# Mutating an antibody Fv against an XRE family transcriptional regulator

Target, an XRE family transcriptional regulator from Eubacteriales (possibly one domain of it): MKLVPYGKRLIKLRGNRSQAEVAKAVGIATSTLGMYETEQRVPRDSTKIALAKYYKTTVQKIFLPKMSHKVT

Starting Fv: VH: EVQLVESGGGLVQPGGSLRLSCAASGFTFSDYPIHWVRQAPGKGLEWVASIGPLTGGSSYADSVKGRFTISADTSKNTAYLQMNSLRAEDTAVYYCARDYTSDDDDGDDGGSYFGYWGQGTLVTVSS VL: DIQMTQSPSSLSASVGDRVTITCRASQSISKYLAWYQQKPGKAPKLLIYSASSLASGVPSRFSGSRSGTDFTLTISSLQPEDFATYYCQQVYLFPFTFGQGTKVEIK

Predicted starting complex, target first:
Amino acid sequence: MKLVPYGKRLIKLRGNRSQAEVAKAVGIATSTLGMYETEQRVPRDSTKIALAKYYKTTVQKIFLPKMSHKVT
Amino acid sequence: EVQLVESGGGLVQPGGSLRLSCAASGFTFSDYPIHWVRQAPGKGLEWVASIGPLTGGSSYADSVKGRFTISADTSKNTAYLQMNSLRAEDTAVYYCARDYTSDDDDGDDGGSYFGYWGQGTLVTVSS
Amino acid sequence: DIQMTQSPSSLSASVGDRVTITCRASQSISKYLAWYQQKPGKAPKLLIYSASSLASGVPSRFSGSRSGTDFTLTISSLQPEDFATYYCQQVYLFPFTFGQGTKVEIK
């Protein structure tokens, strides 16, 4: 099973929106969103929450791997 | 204590190559981006490249794209700048830097500010 | 790319003077600006982040402010150890860009 890195999940969630649009809505620099998407920098918890709210999902779905949900 | 130590600078001919190292200690290396910033003699500061040490995700200034490669080895807590096809205008002191954090700060406001710097290493590109 | 224009290029002032350095961005960068101090032969030192927030260990005589795309670094009472070159840097967009610097000389 291959994990999708959270940076790629962020890029997929952003879709056809610009980085500037999302970064403004979340309250971060456009370069900072770029660094999150390339995983150069890890978001602090408040930013993780803001991204999840903006994308209408959960911090877990974006930032945690979906492992071992069926091991038995 | 956060420490960054650059090494690998020296004299090189145009068209040559050089590899700089940035040895890090006093923090969890994989958690923070590492940046290279250069300063030509008597001149201002120029951002060169950034890397996330865990993934290798990187960004470059246009002036160095295709010639410089930033990398990191988390087992050695060291970032590298491989500089190829060197030109006279690459002559500079090269600093590595890490993002700022503060004990008193309620957190980063979503910007990447260079809070910790090494001492620099001089690269001279001359015929 | 975002150009950062500092003024003045240099200044001379006496100990105790109030010193003001201005940095203008070529486009909106919101609050994503830093100020650095650099002494001869040394690495830069972060003074101000997020336009107006004081970095840890930086004396309270340093302050930063923003009005639109104009940013100001103020030293309320210049001290002998403040002889240095000061740089602004935007961190809003890649590439991160610095102003050209302002050299502060003590009379």
């Amino acid at each position: 099973m291959k994990l999708v890195p959270y940076g790629k999940r962020l890029i997929k969630l952003r879709g056809n929106r610009s980085q500037a649009e999302v970064a403004k809505a979340v309250g971060i620099a456009t370069s900072t969103l770029g660094m999150y998407e390339t995983e150069q920098r890890v978001p602090r918890d408040s930013t993780k929450i803001a991204l999840a709210k903006y994308y209408k999902t959960t911090v877990q779905k974006i930032f945690l791997p979906k492992m071992s949900h069926k091991v038995t | 204590e956060v420490q960054l130590v650059e090494s690998g600078g020296g004299l090189v001919q145009p068209g040559g190559s050089l590899r700089l190292s940035c040895a890090a200690s006093g923090f969890t290396f994989s958690d923070y981006p590492i940046h290279w910033v250069r300063q030509a003699p008597g001149k201002g500061l120029e951002w060169v490249a950034s890397i996330g040490p865990l993934t290798g995700g990187s960004s470059y200034a246009d002036s160095v794209k295709g010639r410089f490669t930033i990398s990191a080895d988390t087992s050695k807590n060291t970032a590298y700048l491989q500089m190829n096809s060197l030109r006279a205008e690459d002559t500079a002191v090269y600093y590595c830097a890490r993002d700022y954090t503060s004990d008193d700060d309620d957190g980063d406001d979503g910007g990447s500010y260079f809070g910790y710097w090494g001492q620099g290493t001089l690269v001279t590109v001359s015929s | 790319d975002i150009q950062m224009t500092q003024s003045p290029s240099s200044l001379s002032a006496s100990v105790g003077d109030r010193v003001t350095i201005t940095c203008r961005a070529s486009q909106s960068i919101s609050k994503y600006l830093a100020w650095y101090q650099q002494k001869p032969g040394k690495a830069p030192k972060l003074l101000i982040y997020s336009a107006s927030s004081l970095a840890s260990g930086v004396p309270s005589r340093f302050s930063g402010s923003r009005s639109g795309t104009d940013f100001t670094l103020t030293i309320s009472s210049l001290q002998p150890e403040d002889f240095a070159t000061y740089y602004c840097q935007q961190v809003y967009l890649f590439p991160f860009t610095f102003g050209q610097g302002t050299k502060v000389e003590i009379k």

The site runs from a short target loop (G27, I28, A29), through a helix carrying T30, S31, T32 and M35, into a loop with E39, Q40, R41 and R44. Antibody residues are labelled HC or LC for the heavy or light chain and numbered sequentially along each, while unlabelled residues belong to the target. Every structure and every verdict on binding here comes from computation, with no measurement behind it.

At the start, the LC covers the short loop and the beginning of the helix. CDR-H2 meets E39 and Q40, and the aspartate-rich CDR-H3 reaches A29, T32 and R41. Each round is compared with the parent, meaning the best design up to that point.

## The LC loops and CDR-H3

Round 1 is LC Y32K, and the predicted effect is strongly negative. The tyrosine, in CDR-L1, packs against I28 and A29 and hydrogen bonds to the backbone of G27 and I28. With lysine, the complex cannot be modelled with confidence, so there are no new contacts to inspect. A flexible, charged chain is probably a poor substitute for a ring that covers a nonpolar patch while its hydroxyl reaches the backbone.

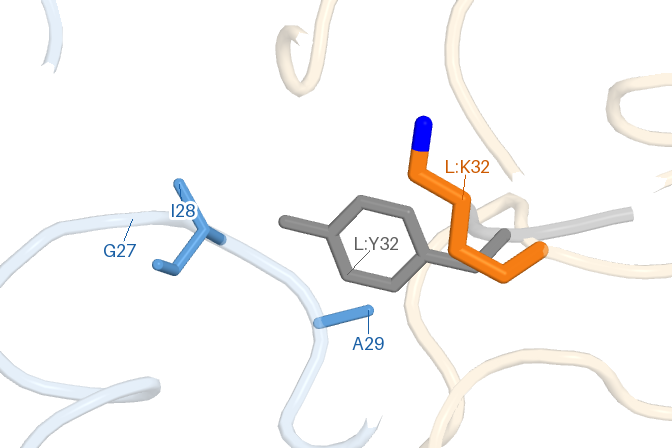
LC Y32K beside target G27, I28 and A29, with the old side chain in gray, the new one in orange and target residues in blue. The close-ups each come from a single predicted structure, whose polar contacts are dashed; some don't hold up in repeat predictions, and the text doesn't count them.

In round 2, HC D108A gives a large predicted gain. This CDR-H3 aspartate only grazes R44, and the alanine only grazes R41, so the interesting changes are nearby. The HC S102 backbone now hydrogen bonds to R44, and HC D106 packs against that arginine and forms a salt bridge with it. My reading is that removing a poorly used charge from a crowded acidic stretch lets the loop settle with better placed groups facing R44. This design becomes the parent.

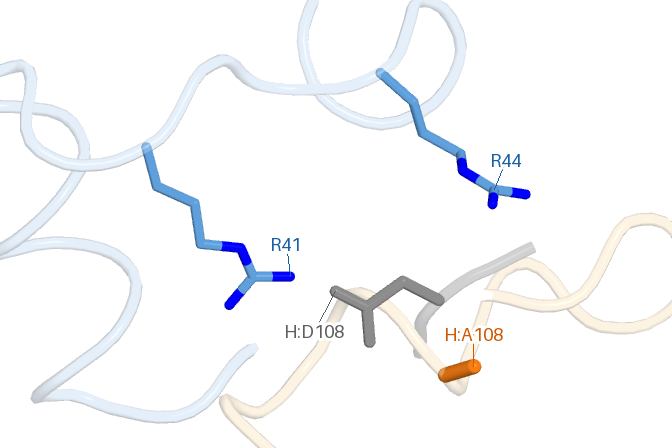
HC D108A with target R41 and R44.

Round 3 tries LC F96Y, which underperforms in silico. The CDR-L3 phenylalanine packs against S31 and M35, and tyrosine keeps that packing while adding a hydrogen bond to S31. The contacts alone do not explain the loss. S31 already has backbone partners in CDR-L3, so another polar group may not repay the cost of shedding its water.

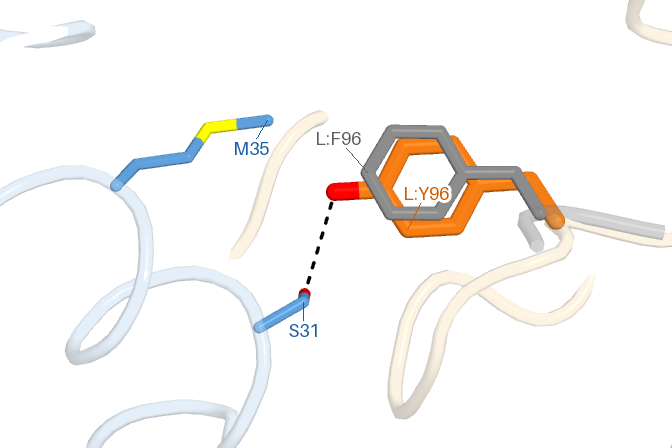
LC F96Y next to target S31 and M35.

HC S112D, in round 4, is predicted to weaken binding sharply. The CDR-H3 serine packs against M35, and aspartate does the same while adding a salt bridge to R41. Elsewhere, though, HC T55 loses its hydrogen bond to the T38 backbone, HC S102 loses its bond to R44, and HC D106 stops packing on R44. A bigger side chain here seems to shift the surrounding loops at a cost the new ion pair cannot cover.

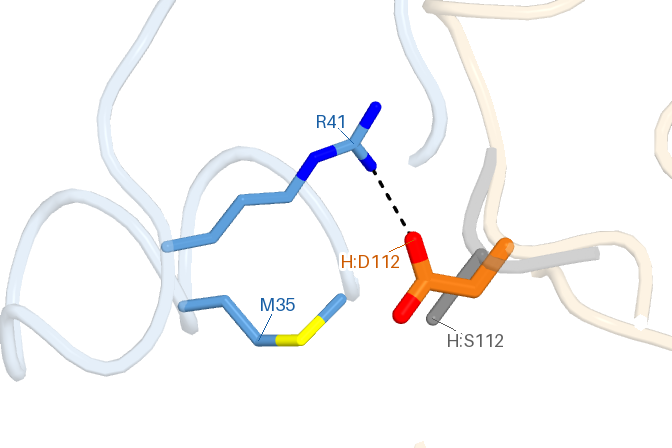
HC S112D with target M35 and R41.

## CDR-H2 and the contacts around Q40, R41 and R44

Round 5 brings HC S58G and a predicted loss. The CDR-H2 serine makes only glancing contact with Q40, and glycine has no consistent contact with the target. Its neighbor HC S59, however, loses a hydrogen bond to Q40. The parent already has glycines at HC 56 and 57, so another may leave the loop too flexible to hold that neighbor in place.

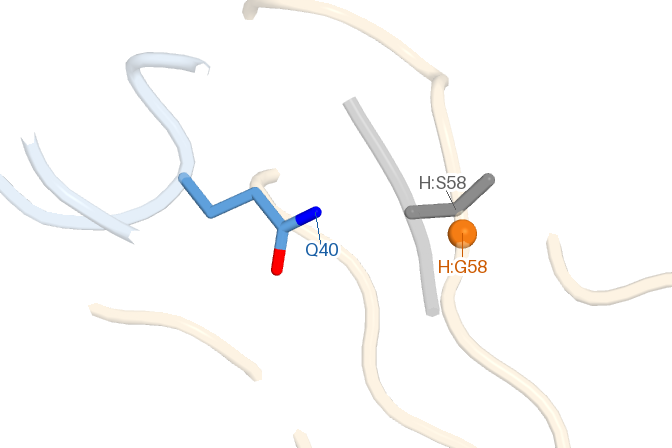
HC S58G near target Q40.

Round 6 combines HC G52N + D109S, and the pair underperforms badly in silico. In the parent, HC G52 lies at the edge of E39 and Q40. HC D109 forms salt bridges with R41 and R44, packs on R44 and hydrogen bonds to R41 through its backbone. The variant yields no reliable pose. Crowding in CDR-H2 and weaker contact with the arginines are both plausible, and this round cannot separate them.

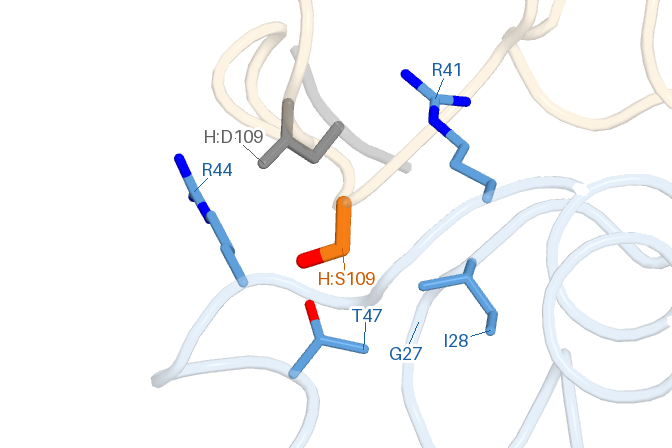
HC D109S with target R41 and R44, along with G27, I28 and T47.

For round 7, HC D106T + D109Q, the predicted effect is negative. HC D106 had packing and a salt bridge with R44, plus a hydrogen bond to S46, whereas threonine merely brushes S46. Glutamine at HC 109 keeps the backbone bond to R41 and the packing on R44 but cannot form salt bridges. Neutralizing both positions probably leaves this parent too little charge pairing with the arginines, though neither mutation can be blamed individually.

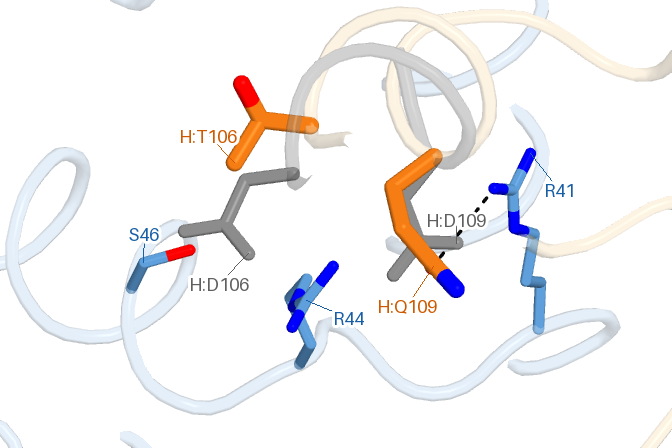
HC D106T + D109Q with target R41, R44 and S46.

Round 8, HC G57S + S59R, is predicted to strengthen binding. Glycine at HC 57 scarcely reaches T38 and Q40, while serine packs against Q40 and hydrogen bonds to it through the backbone. At HC 59, serine offers a hydrogen bond to Q40. Arginine keeps that bond, packs on Q40 and extends to hydrogen bond with T38 and the G34 backbone, a job suited to its length and multiple donors.

CDR-H3 adjusts too: HC D103 gains a salt bridge to R44, while HC S102 loses its bond to R44 and HC D106 its packing there. HC T55 also gives up its bond to the T38 backbone. The fuller grip around Q40 likely outweighs these losses, but the credit belongs to the pair. Both mutations join HC D108A in the new parent.

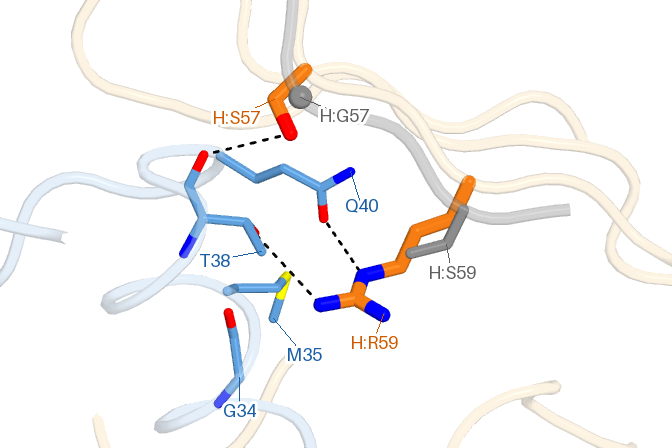
HC G57S + S59R with target G34, M35, T38 and Q40.

In round 9, HC P33R + R59S is predicted to be severely damaging. The CDR-H1 proline normally packs against R41, and no trustworthy pose emerges for the variant. One mutation puts a long cation next to a target arginine, and the other removes the side chain that spans G34, T38 and Q40. Either could be responsible on this evidence.

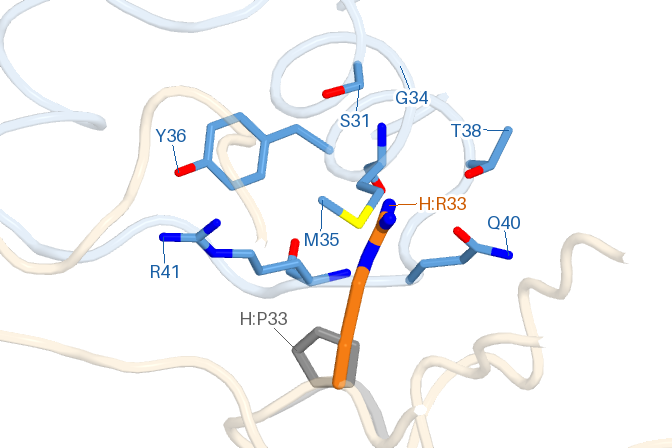
HC P33R, with the variant laid onto the parent's pose, among target residues including M35, Q40 and R41.

## CDR-H1, CDR-H3 and CDR-L3 along the helix and arginine loop

Round 10 pairs HC D31E + LC F96R, for a predicted loss. HC D31, in CDR-H1, forms a salt bridge with R44, but the longer glutamate only skims R41 and V42. Arginine at LC 96 trades packing on S31 for a hydrogen bond. HC P33 and HC S112 gain packing on M35, as does HC S57 on T38, while HC D103 loses its salt bridge to R44. The blame cannot be divided, but the model shows that keeping a charge does not guarantee keeping its partner.

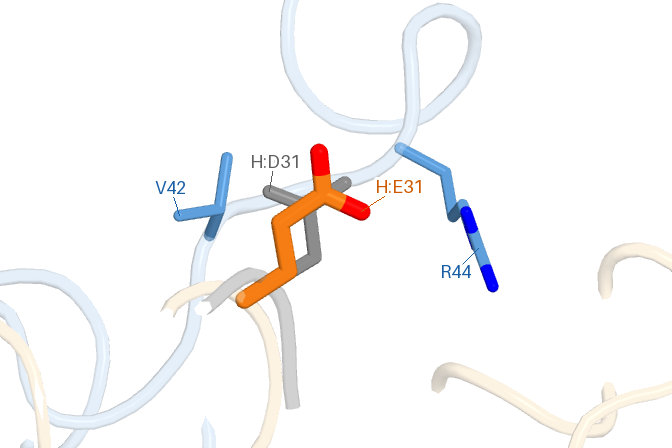
HC D31E with target V42 and R44.

HC D99W + LC F96N, in round 11, produces a large predicted loss. Tryptophan replaces the CDR-H3 salt bridge to R41 with packing on R41 and R44, and asparagine hardly reaches S31, where phenylalanine packed. HC S50 gains hydrogen bonds to Q40, and a salt bridge to R44 appears at HC D109 as the one at HC D103 disappears. These gains apparently cannot offset the combined changes at R41 and S31. Every replacement of LC F96 so far has underperformed in silico, although only tyrosine was tested alone.

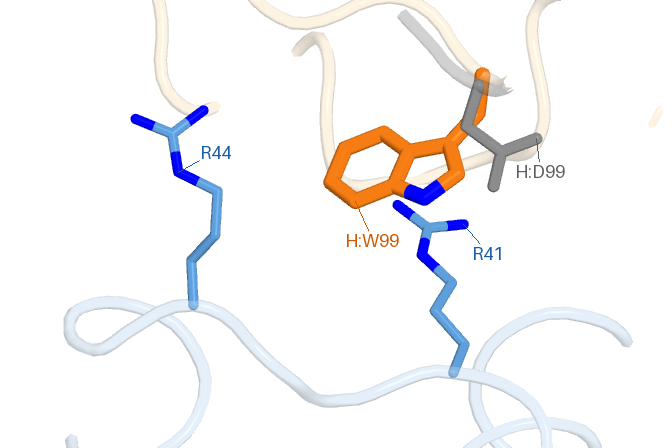
HC D99W with target R41 and R44.

Round 12 tests HC P33R by itself, and the predicted effect is strongly negative. The proline's packing on R41 again gives way to a complex that cannot be placed confidently. This mutation is therefore enough to account for round 9, leaving the cost of HC R59S unknown. Arginine probably brings too much bulk and the wrong charge to a spot suited to a compact, nonpolar ring.

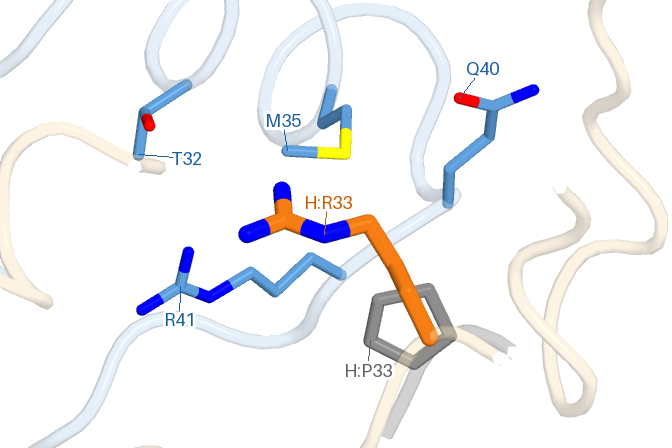
HC P33R, with the variant laid onto the parent's pose, beside target T32, M35, Q40 and R41.

In round 13, HC D31W + S102D underperforms the parent in silico. Tryptophan gives up the salt bridge to R44 in exchange for packing and a backbone-to-backbone hydrogen bond with V42. HC 102 goes from slight contact with R44 to a backbone hydrogen bond, but its new carboxylate forms no salt bridge. HC T55 also loses its bond to the E39 backbone. As in round 10, the predicted loss coincides with breaking the HC D31 ion pair, which is suggestive but confounded by a second mutation.

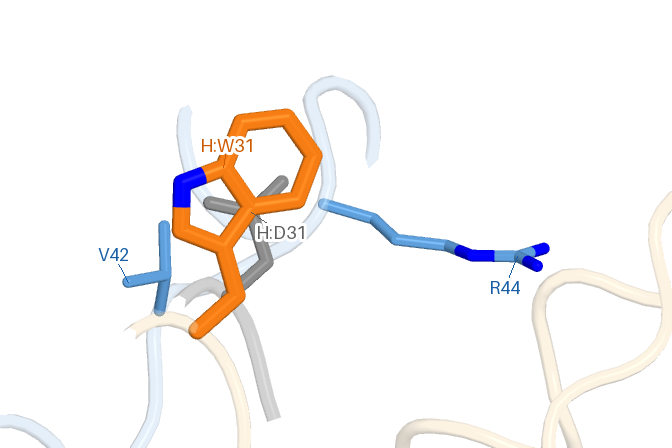
HC D31W with target V42 and R44.

Round 14 is HC S112Y, predicted to be highly damaging. In this parent the serine sits lightly against T32, M35 and R41. Tyrosine packs on these and on Y36, to which it also hydrogen bonds. Meanwhile HC D103 loses its salt bridge to R44, and HC D109 loses its backbone bond to R41 and its packing on R44. Chemically different replacements, aspartate and tyrosine, have now each added local contacts while disrupting others, which suggests that CDR-H3 needs a small residue here to sit properly.

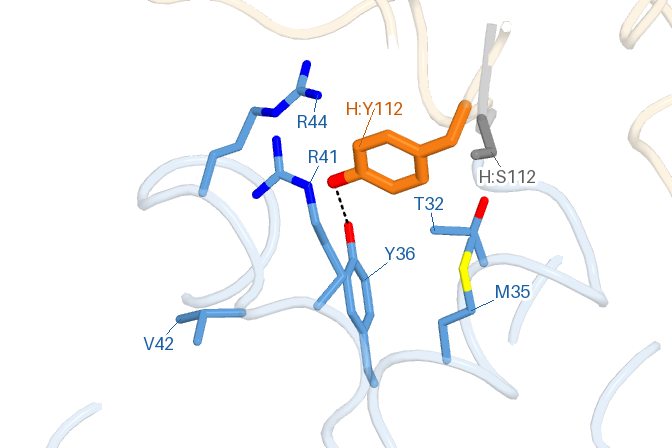
HC S112Y among target T32, M35, Y36, R41, V42 and R44.

HC D109N, in round 15, is predicted to be tolerated, with essentially no change, and the parent stays. Asparagine retains both the backbone hydrogen bond to R41 and the packing on R44. The aspartate no longer has the salt bridges it made in rounds 6 and 7's parent, so a neutral side chain of similar shape plausibly serves as well. That need not have been true before round 8.

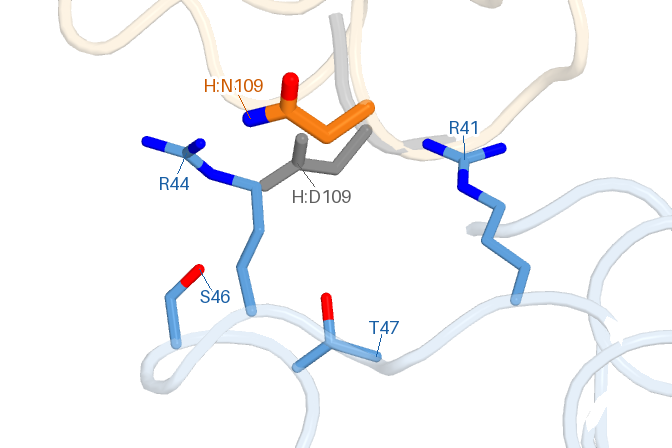
HC D109N with target R41, R44, S46 and T47.

Round 16, HC P33G, is predicted to weaken binding greatly. Proline's packing on R41 shrinks to marginal contact with Q40 and R41. Glycine removes the ring and frees the backbone, so with both a larger and a smaller residue faring poorly, proline's particular shape and rigidity seem to matter.

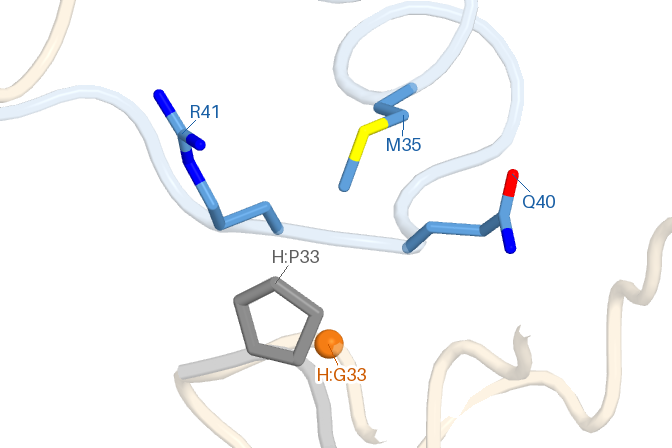
HC P33G near target M35, Q40 and R41.

## The assembled interface

The best design is the one from round 8, carrying HC G57S + S59R + D108A. It outperforms the start by a wide margin in silico, and its predicted interface is moderately confident.

Final Fv: VH: EVQLVESGGGLVQPGGSLRLSCAASGFTFSDYPIHWVRQAPGKGLEWVASIGPLTGSSRYADSVKGRFTISADTSKNTAYLQMNSLRAEDTAVYYCARDYTSDDDDGADGGSYFGYWGQGTLVTVSS VL: DIQMTQSPSSLSASVGDRVTITCRASQSISKYLAWYQQKPGKAPKLLIYSASSLASGVPSRFSGSRSGTDFTLTISSLQPEDFATYYCQQVYLFPFTFGQGTKVEIK

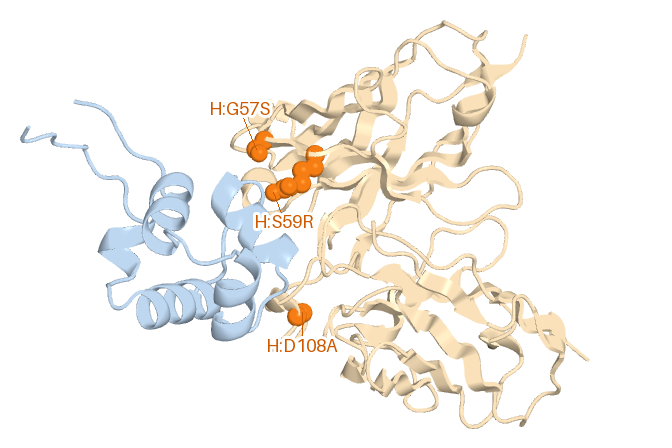
The whole final complex, with the target in pale blue, the binder in pale orange and the side chains that differ from the start as orange spheres.

## What this target wants

From I28 to M35, the predictions favor aromatic packing backed by backbone hydrogen bonds. LC Y32 covers I28 and A29, and LC F96 rests on S31, where added polarity brings no predicted benefit. LC V91, Y92, L93 and F94 and HC G110 also hold this stretch in the model, though none was mutated.

Around Q40, the predictions favor a well-supported polar loop: HC S57 and R59 together, with the arginine reaching G34 and T38, HC S58 left in place, and HC T55 against E39.

At R41 and R44, the favored arrangement is a compact proline at HC 33 and precisely placed aspartates, with HC D99 facing R41 and HC D31 and D103 facing R44. Evidence for those aspartates comes from contacts and paired mutations only. More negative charge is not automatically better, since HC 108 is predicted to prefer alanine and HC 109 accepts asparagine in the final design.

The predictions argue against lysine at LC 32, arginine or glycine at HC 33, and enlarging HC S112. Above all, they disfavor adding a local contact that pulls the rest of CDR-H3 away from the target's arginines.